Side-chain substitutions in a minibinder against a GDP-mannose pyrophosphatase

A binder at this site must cover small nonpolar patches surrounded by charges of both signs. The target, a GDP-mannose pyrophosphatase from a Saprospiraceae bacterium, presents a helix bearing glutamate, lysine, arginine and leucine, beside loops that mix acidic and basic residues with valine and isoleucine. All structures and binding effects described here are computed, and none is measured.

Target sequence: MSTEEDTNASVIKPWDLVRSESGPDLPLFEVELRHMKNPRNQSLLKAVVLKCADTVNVVALTPAKALILVDQFRFGINEVISELPAGLIDDGEEPLEAAKRELLEETGYVADRWIYAGSSYLNPAYVNNKCHHYLALNAVRISDPKLDSTEDVSVRIINDFTAQGLFEQDVIIDAIGVAALSKIRSHLPPSQ

Starting binder, 64 residues in a three-helix fold: SVNLENLAVDAFFLLEINDDMSEDEAIELFARRFGLSEEDKEELRRRLRRFRERVRERRRRRRQ

Each candidate is built on, and compared with, the best design so far, called the working design. Substitutions are always in the binder.

Phe13→Gly removes a ring in the binder's first helix that lies against target Glu97 and Arg101. The variant is predicted to bind less strongly. Gly13 only grazes target Leu104, and binder Arg33 and Phe34 lose their contacts with target Val140 and Val110, respectively. The ring likely covers the nonpolar stems of the charged target side chains, which glycine cannot do, and glycine may also loosen the helix.

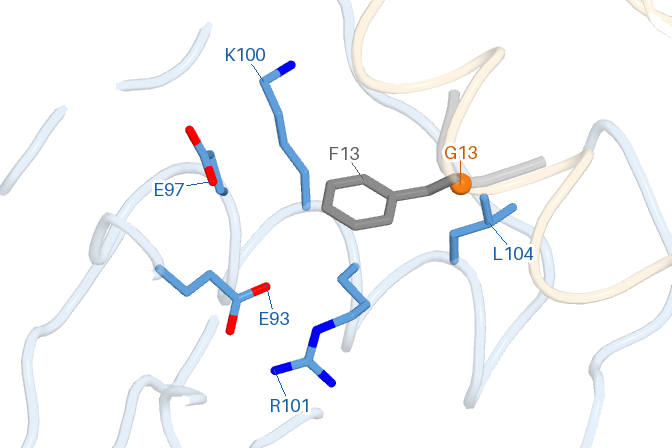
Phe13→Gly near target Glu97, Arg101 and Leu104, with the old side chain gray, the new residue orange and the target blue. In every panel, a dashed line is a polar contact in that particular model; the description keeps to bonds found in a majority of the models.

Phe34→Trp enlarges a residue of the second helix that rests on target Val110. In predicted binding, the variant and the working design are about tied. Trp34 keeps Val110 and also reaches target Val140, so there seems to be room for a larger ring but little reward for it. Phe34 stays.

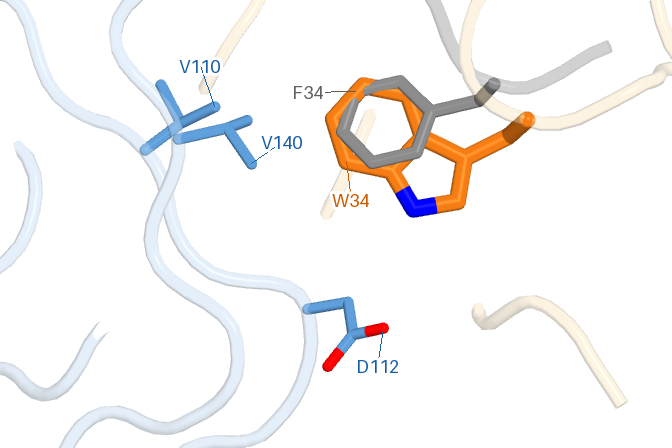
Phe34→Trp beside target Val110, Asp112 and Val140.

Arg58→Asn + Arg62→Thr alters the third helix, where Arg58 forms a salt bridge with target Glu97, and Arg62 touches target Asp91 and hydrogen-bonds to its backbone. The expected effect on affinity is strongly detrimental. The variant cannot be placed on the target with confidence, so its contacts are unknown. Short, neutral side chains presumably lack the reach and charge that suit this acidic region, though the two losses cannot be separated.

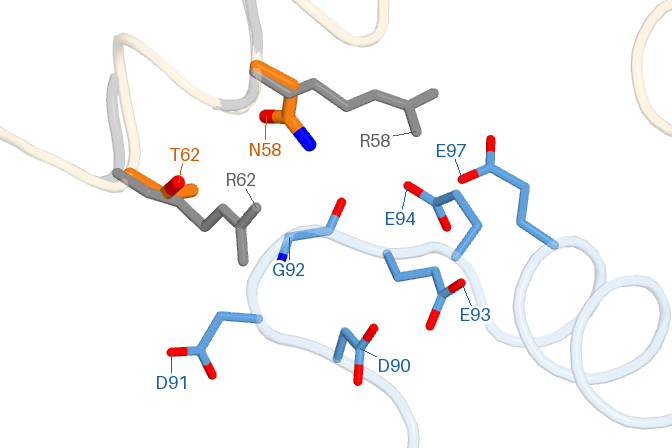
Arg58→Asn + Arg62→Thr, overlaid on the earlier design's pose, near target Asp91, Gly92 and Glu97.

Val2→Pro + Ile17→Met changes an N-terminal loop residue with no stable target contact and a first-helix residue that touches target Leu104 and Lys146, making a backbone hydrogen bond to the latter. With this pair, predicted binding improves, and the candidate becomes the working design. Met17 preserves those interactions and extends to target Glu105. Pro2 brushes target Asp112, binder Leu7 settles against it, and binder Asn6 hydrogen-bonds to its backbone. Binder Asp10 loses its salt bridge to target Lys100, and binder Arg33 its contact with Val140. Methionine's flexible reach or a better-seated N-terminus could explain the gain.

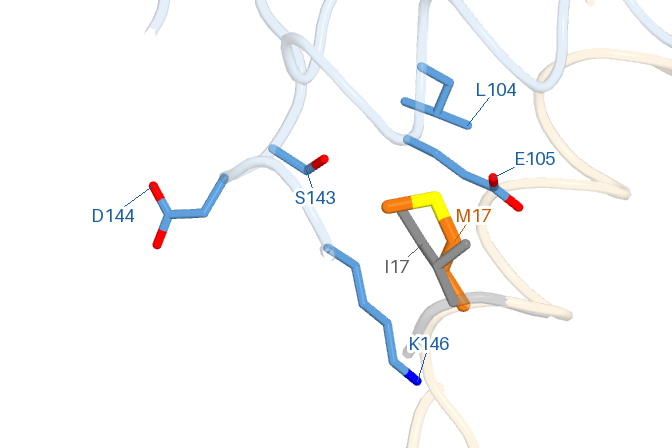
Ile17→Met among target Leu104, Glu105 and Lys146.

Phe13→Leu + Phe34→Tyr replaces the ring over target Glu97 and Arg101 and adds a hydroxyl to the ring that now touches target Val110, Asp112 and Val140. The modelled complex forms less readily. Leu13 meets target Lys100 and Arg101 but leaves Glu97, while Tyr34 retains only a slight contact with Asp112. Binder Asn6 and Leu7 also come away from Asp112, although the Asp10 salt bridge returns. Leucine may cover the target helix less well than a flat ring, but this candidate alone cannot assign the loss.

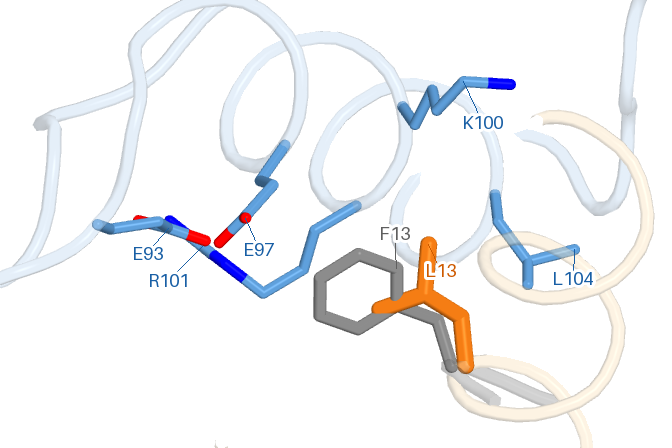
Phe13→Leu near target Glu97, Lys100 and Arg101.

Phe13→Glu puts an acid in place of the ring that spans target Glu97 and Arg101. The computed call is that binding is down. Glu13 still touches Arg101 but sits near the like charges of target Glu93 and Glu105, and binder Leu7 loses Asp112. Repulsion may contribute, although loss of the aromatic surface is the feature shared with the glycine and leucine variants.

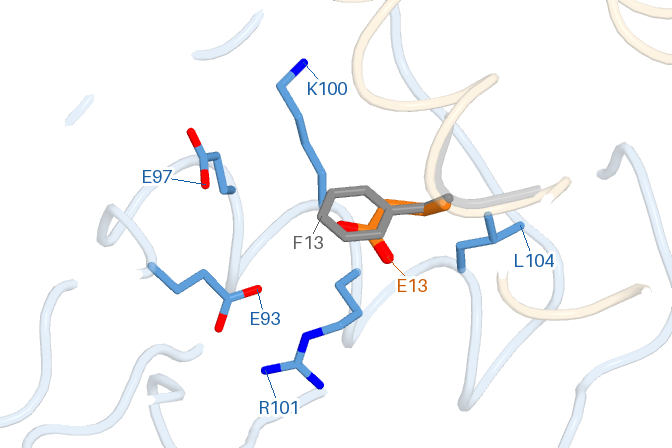
Phe13→Glu near target Glu93, Glu97 and Arg101.

Glu16→Arg reverses the charge of a first-helix residue that has no persistent contact with the target. This variant is expected to bind more strongly, and it becomes the working design. Arg16 forms a salt bridge with target Glu105 while lying close to the positive charge of target Arg101. Attraction to the glutamate, together with removal of an acid from its vicinity, plausibly outweighs that repulsion.

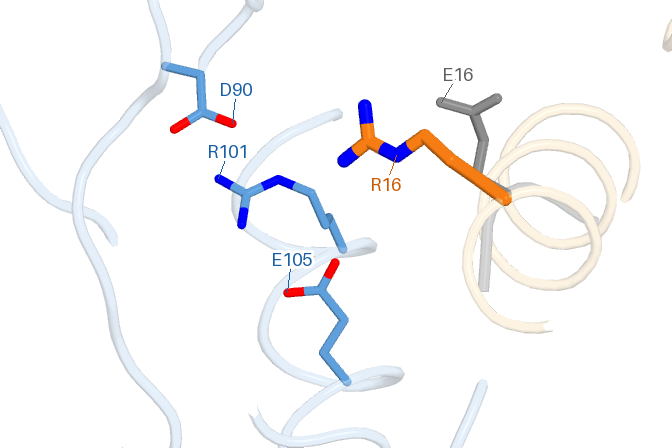
Glu16→Arg with target Asp90, Arg101 and Glu105.

Phe51→Ile exchanges a third-helix ring that leans on target Glu97 for a branched aliphatic side chain. In predicted binding, the working design holds a large advantage. Ile51 makes no lasting target contact, binder Arg58 loses its salt bridge with Glu97, and binder Arg62 separates from target Asp91 and Gly92. Recovery of the bridge between binder Asp10 and target Lys100 does not compensate. The ring appears to help position the third helix so that its arginines reach their partners.

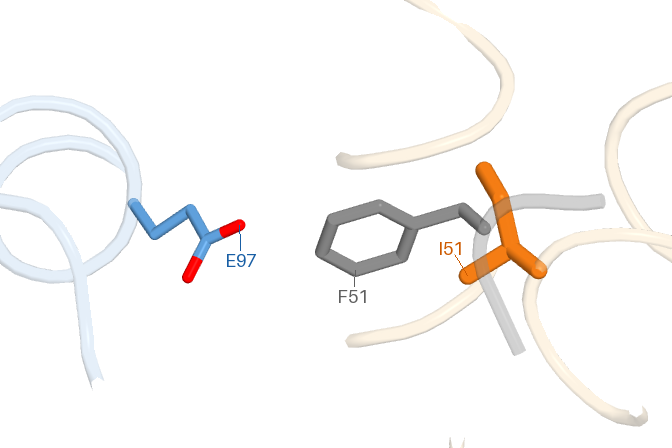
Phe51→Ile beside target Glu97.

Asp10→Trp places a bulky ring at a first-helix position that touches target Val110. The effect on affinity is predicted to be severely detrimental. Trp10 contacts target Lys100, Val110 and Ala111, while binder Arg33 loses its hydrogen bond to the backbone of target Arg141. The indole may be too large for this space, shifting the neighbouring helix even as it gains contacts of its own.

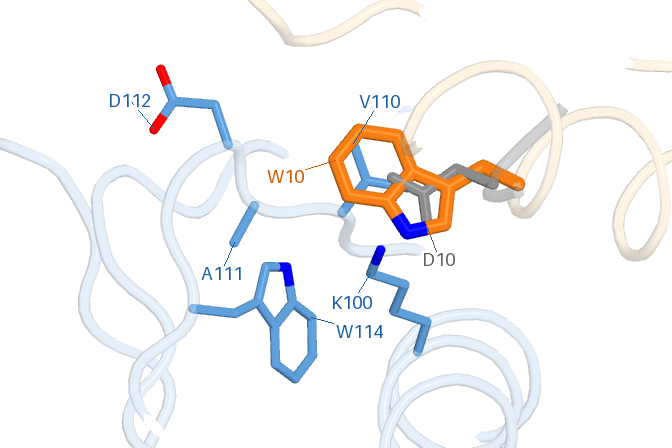
Asp10→Trp among target Lys100, Val110 and Ala111.

Phe13→Gln substitutes a neutral amide for the ring against target Glu97 and Arg101. With this substitution, modelled binding weakens sharply. Gln13 keeps only Arg101. Since glutamine is uncharged, repulsion cannot be the general explanation at this position, and the missing ring is the likelier one. The contacts do not show why glutamine costs more than glycine or glutamate did in earlier designs.

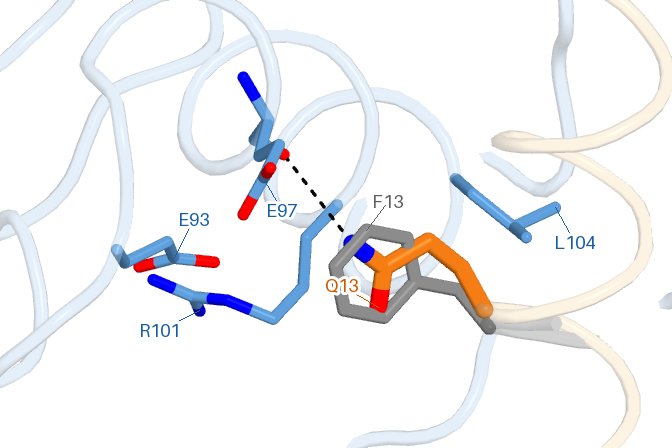
Phe13→Gln near target Glu97, Arg101 and Leu104.

Asn18→His changes a loop residue just past the first helix that does not consistently touch the target. The complex is predicted to form more readily, and His18 is carried forward. The imidazole makes only glancing contact with target Ser143, too little to explain the improvement.

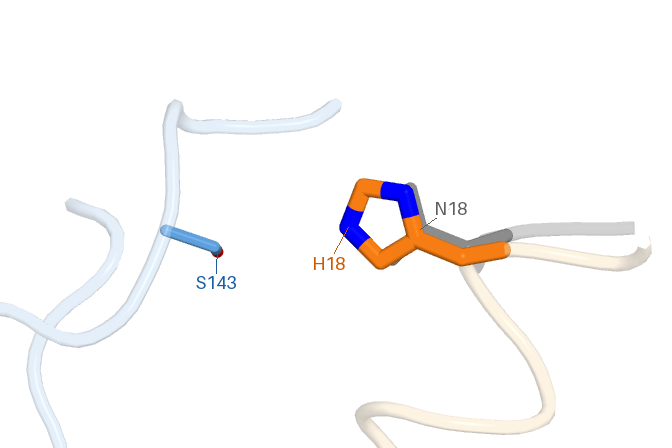
Asn18→His beside target Ser143.

Val9→Ala + Leu14→Val shortens two first-helix residues, of which Val9 touches target Lys100 and Leu14 spans target Leu104 and Ile142. The prediction here is that binding is far down. Ala9 still meets Lys100, but Val14 reaches only Leu104. Binder Asn6 and Phe13 gain interactions with Lys100, and binder Arg62 loses its hydrogen bond to the Asp91 backbone. Uncovering the nonpolar Ile142 is a plausible cause, although the alanine may share responsibility.

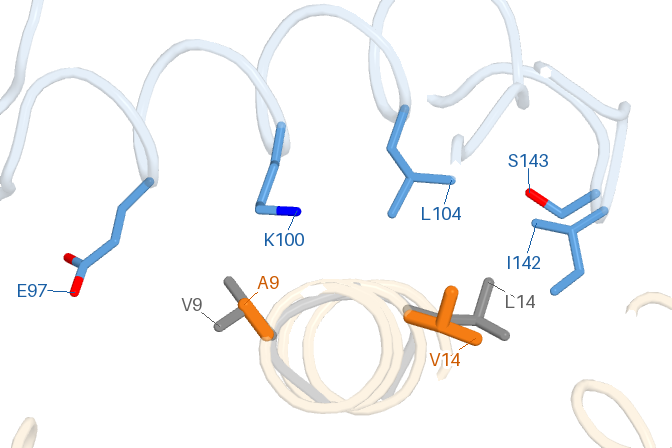
Val9→Ala + Leu14→Val near target Lys100, Leu104 and Ile142.

Asp10→Ser + Arg54→Lys removes the acid beside target Val110 and changes a third-helix residue with no regular target partner. The variant is predicted to bind more strongly and takes over as the working design. Ser10 retains Val110, Lys54 lightly touches target Glu97, and binder Pro2 sits more firmly against Asp112. A small neutral residue may be easier to bury beside valine than either a carboxylate or an indole, but neither substitution is tested alone.

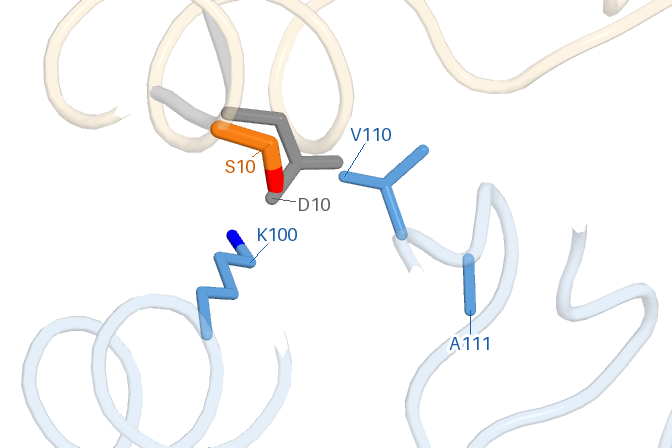
Asp10→Ser near target Lys100, Val110 and Ala111.

Val9→Ile + Leu14→Met modifies Val9, now against target Glu97 and Lys100, and Leu14, against target Leu104 and Ile142. Predicted binding is roughly level with that of the working design, which is retained. Ile9 keeps only Lys100, while Met14 holds both nonpolar partners and adds target Ser143. Binder Arg62 loses a salt bridge with Asp91. The result is consistent with position 14 needing enough length to reach Ile142.

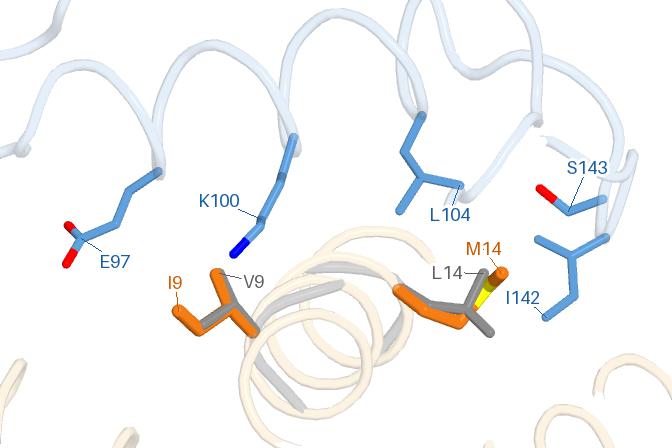
Val9→Ile + Leu14→Met near target Lys100, Leu104, Ile142 and Ser143.

Phe34→Tyr, now on its own, adds a hydroxyl to the ring lying against target Val110, Asp112 and Val140. Essentially no effect on affinity is expected, and Phe34 stays. Tyr34 preserves those contacts and hydrogen-bonds to the backbones of target Val110 and Asn138, while binder Arg62 lets go of Asp91. The new bonds may merely repay the cost of taking the hydroxyl out of water. This tolerance points to Leu13 as the likelier liability in the earlier pair, though the surrounding design has since changed.

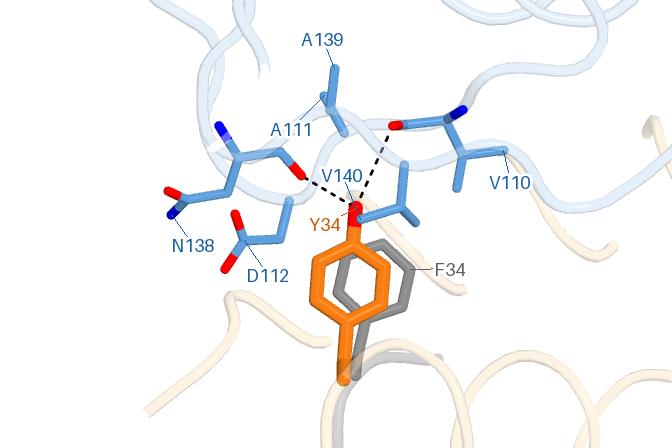
Phe34→Tyr among target Val110, Asp112, Asn138 and Val140.

Asn3→Trp enlarges an N-terminal loop residue that just skims target Asp112. With this substitution, predicted binding holds about steady, and it is not adopted. Trp3 lies against Asp112 while binder Pro2 loses its contact there, so one interaction seems simply to replace another.

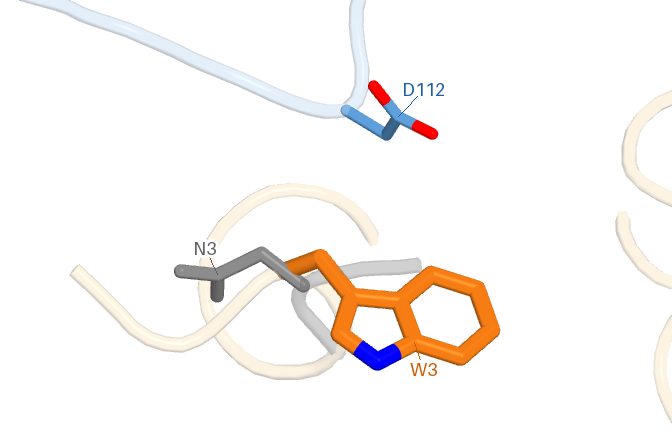
Asn3→Trp beside target Asp112.

The best design overall carries Val2→Pro + Asp10→Ser + Glu16→Arg + Ile17→Met + Asn18→His + Arg54→Lys. It is predicted to bind far better than the starting design, with a confidently modelled interface.

Final sequence: SPNLENLAVSAFFLLRMHDDMSEDEAIELFARRFGLSEEDKEELRRRLRRFREKVRERRRRRRQ

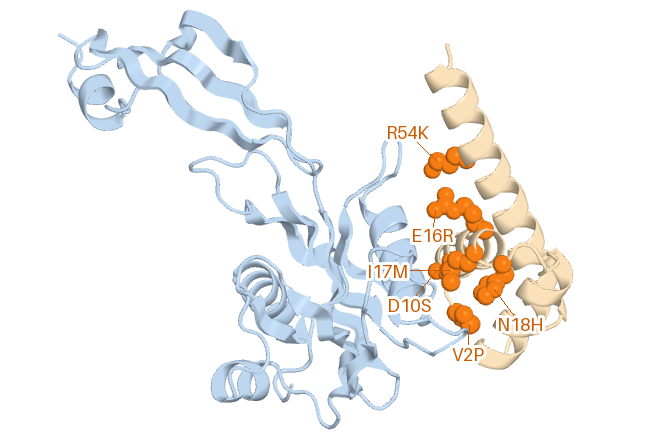
The final complex, with the target pale blue, the binder pale orange and side chains that differ from the start shown as orange spheres.

The predictions favor a binder that lays aromatic and aliphatic side chains over this site and places positive charges near its acidic rim. Binder Phe13, across target Glu97 and Arg101, and Phe51, against Glu97, are best kept, since every replacement tried lowers predicted binding. Position 14 appears to need a nonpolar side chain long enough to span target Leu104 and Ile142, with methionine at 17 continuing that coverage toward Lys146. Position 34 accepts any of the three aromatics tried near target Val110, and position 10 seems best small and neutral.

At the rim, the models favor keeping binder Arg58 and Arg62 together, facing target Glu97 and Asp91. They also prefer arginine to glutamate at 16, although its salt bridge with target Glu105 does not persist in the final model. Binder Pro2, Asn6 and Leu7 cover target Asp112, and His18 is favored for unclear reasons. The changes to avoid are removing the rings at 13 or 51, shortening 9 and 14 together, replacing both rim arginines with short neutral residues, and putting tryptophan at 10. Extra contacts alone, as at positions 3 and 34, bring no clear predicted gain.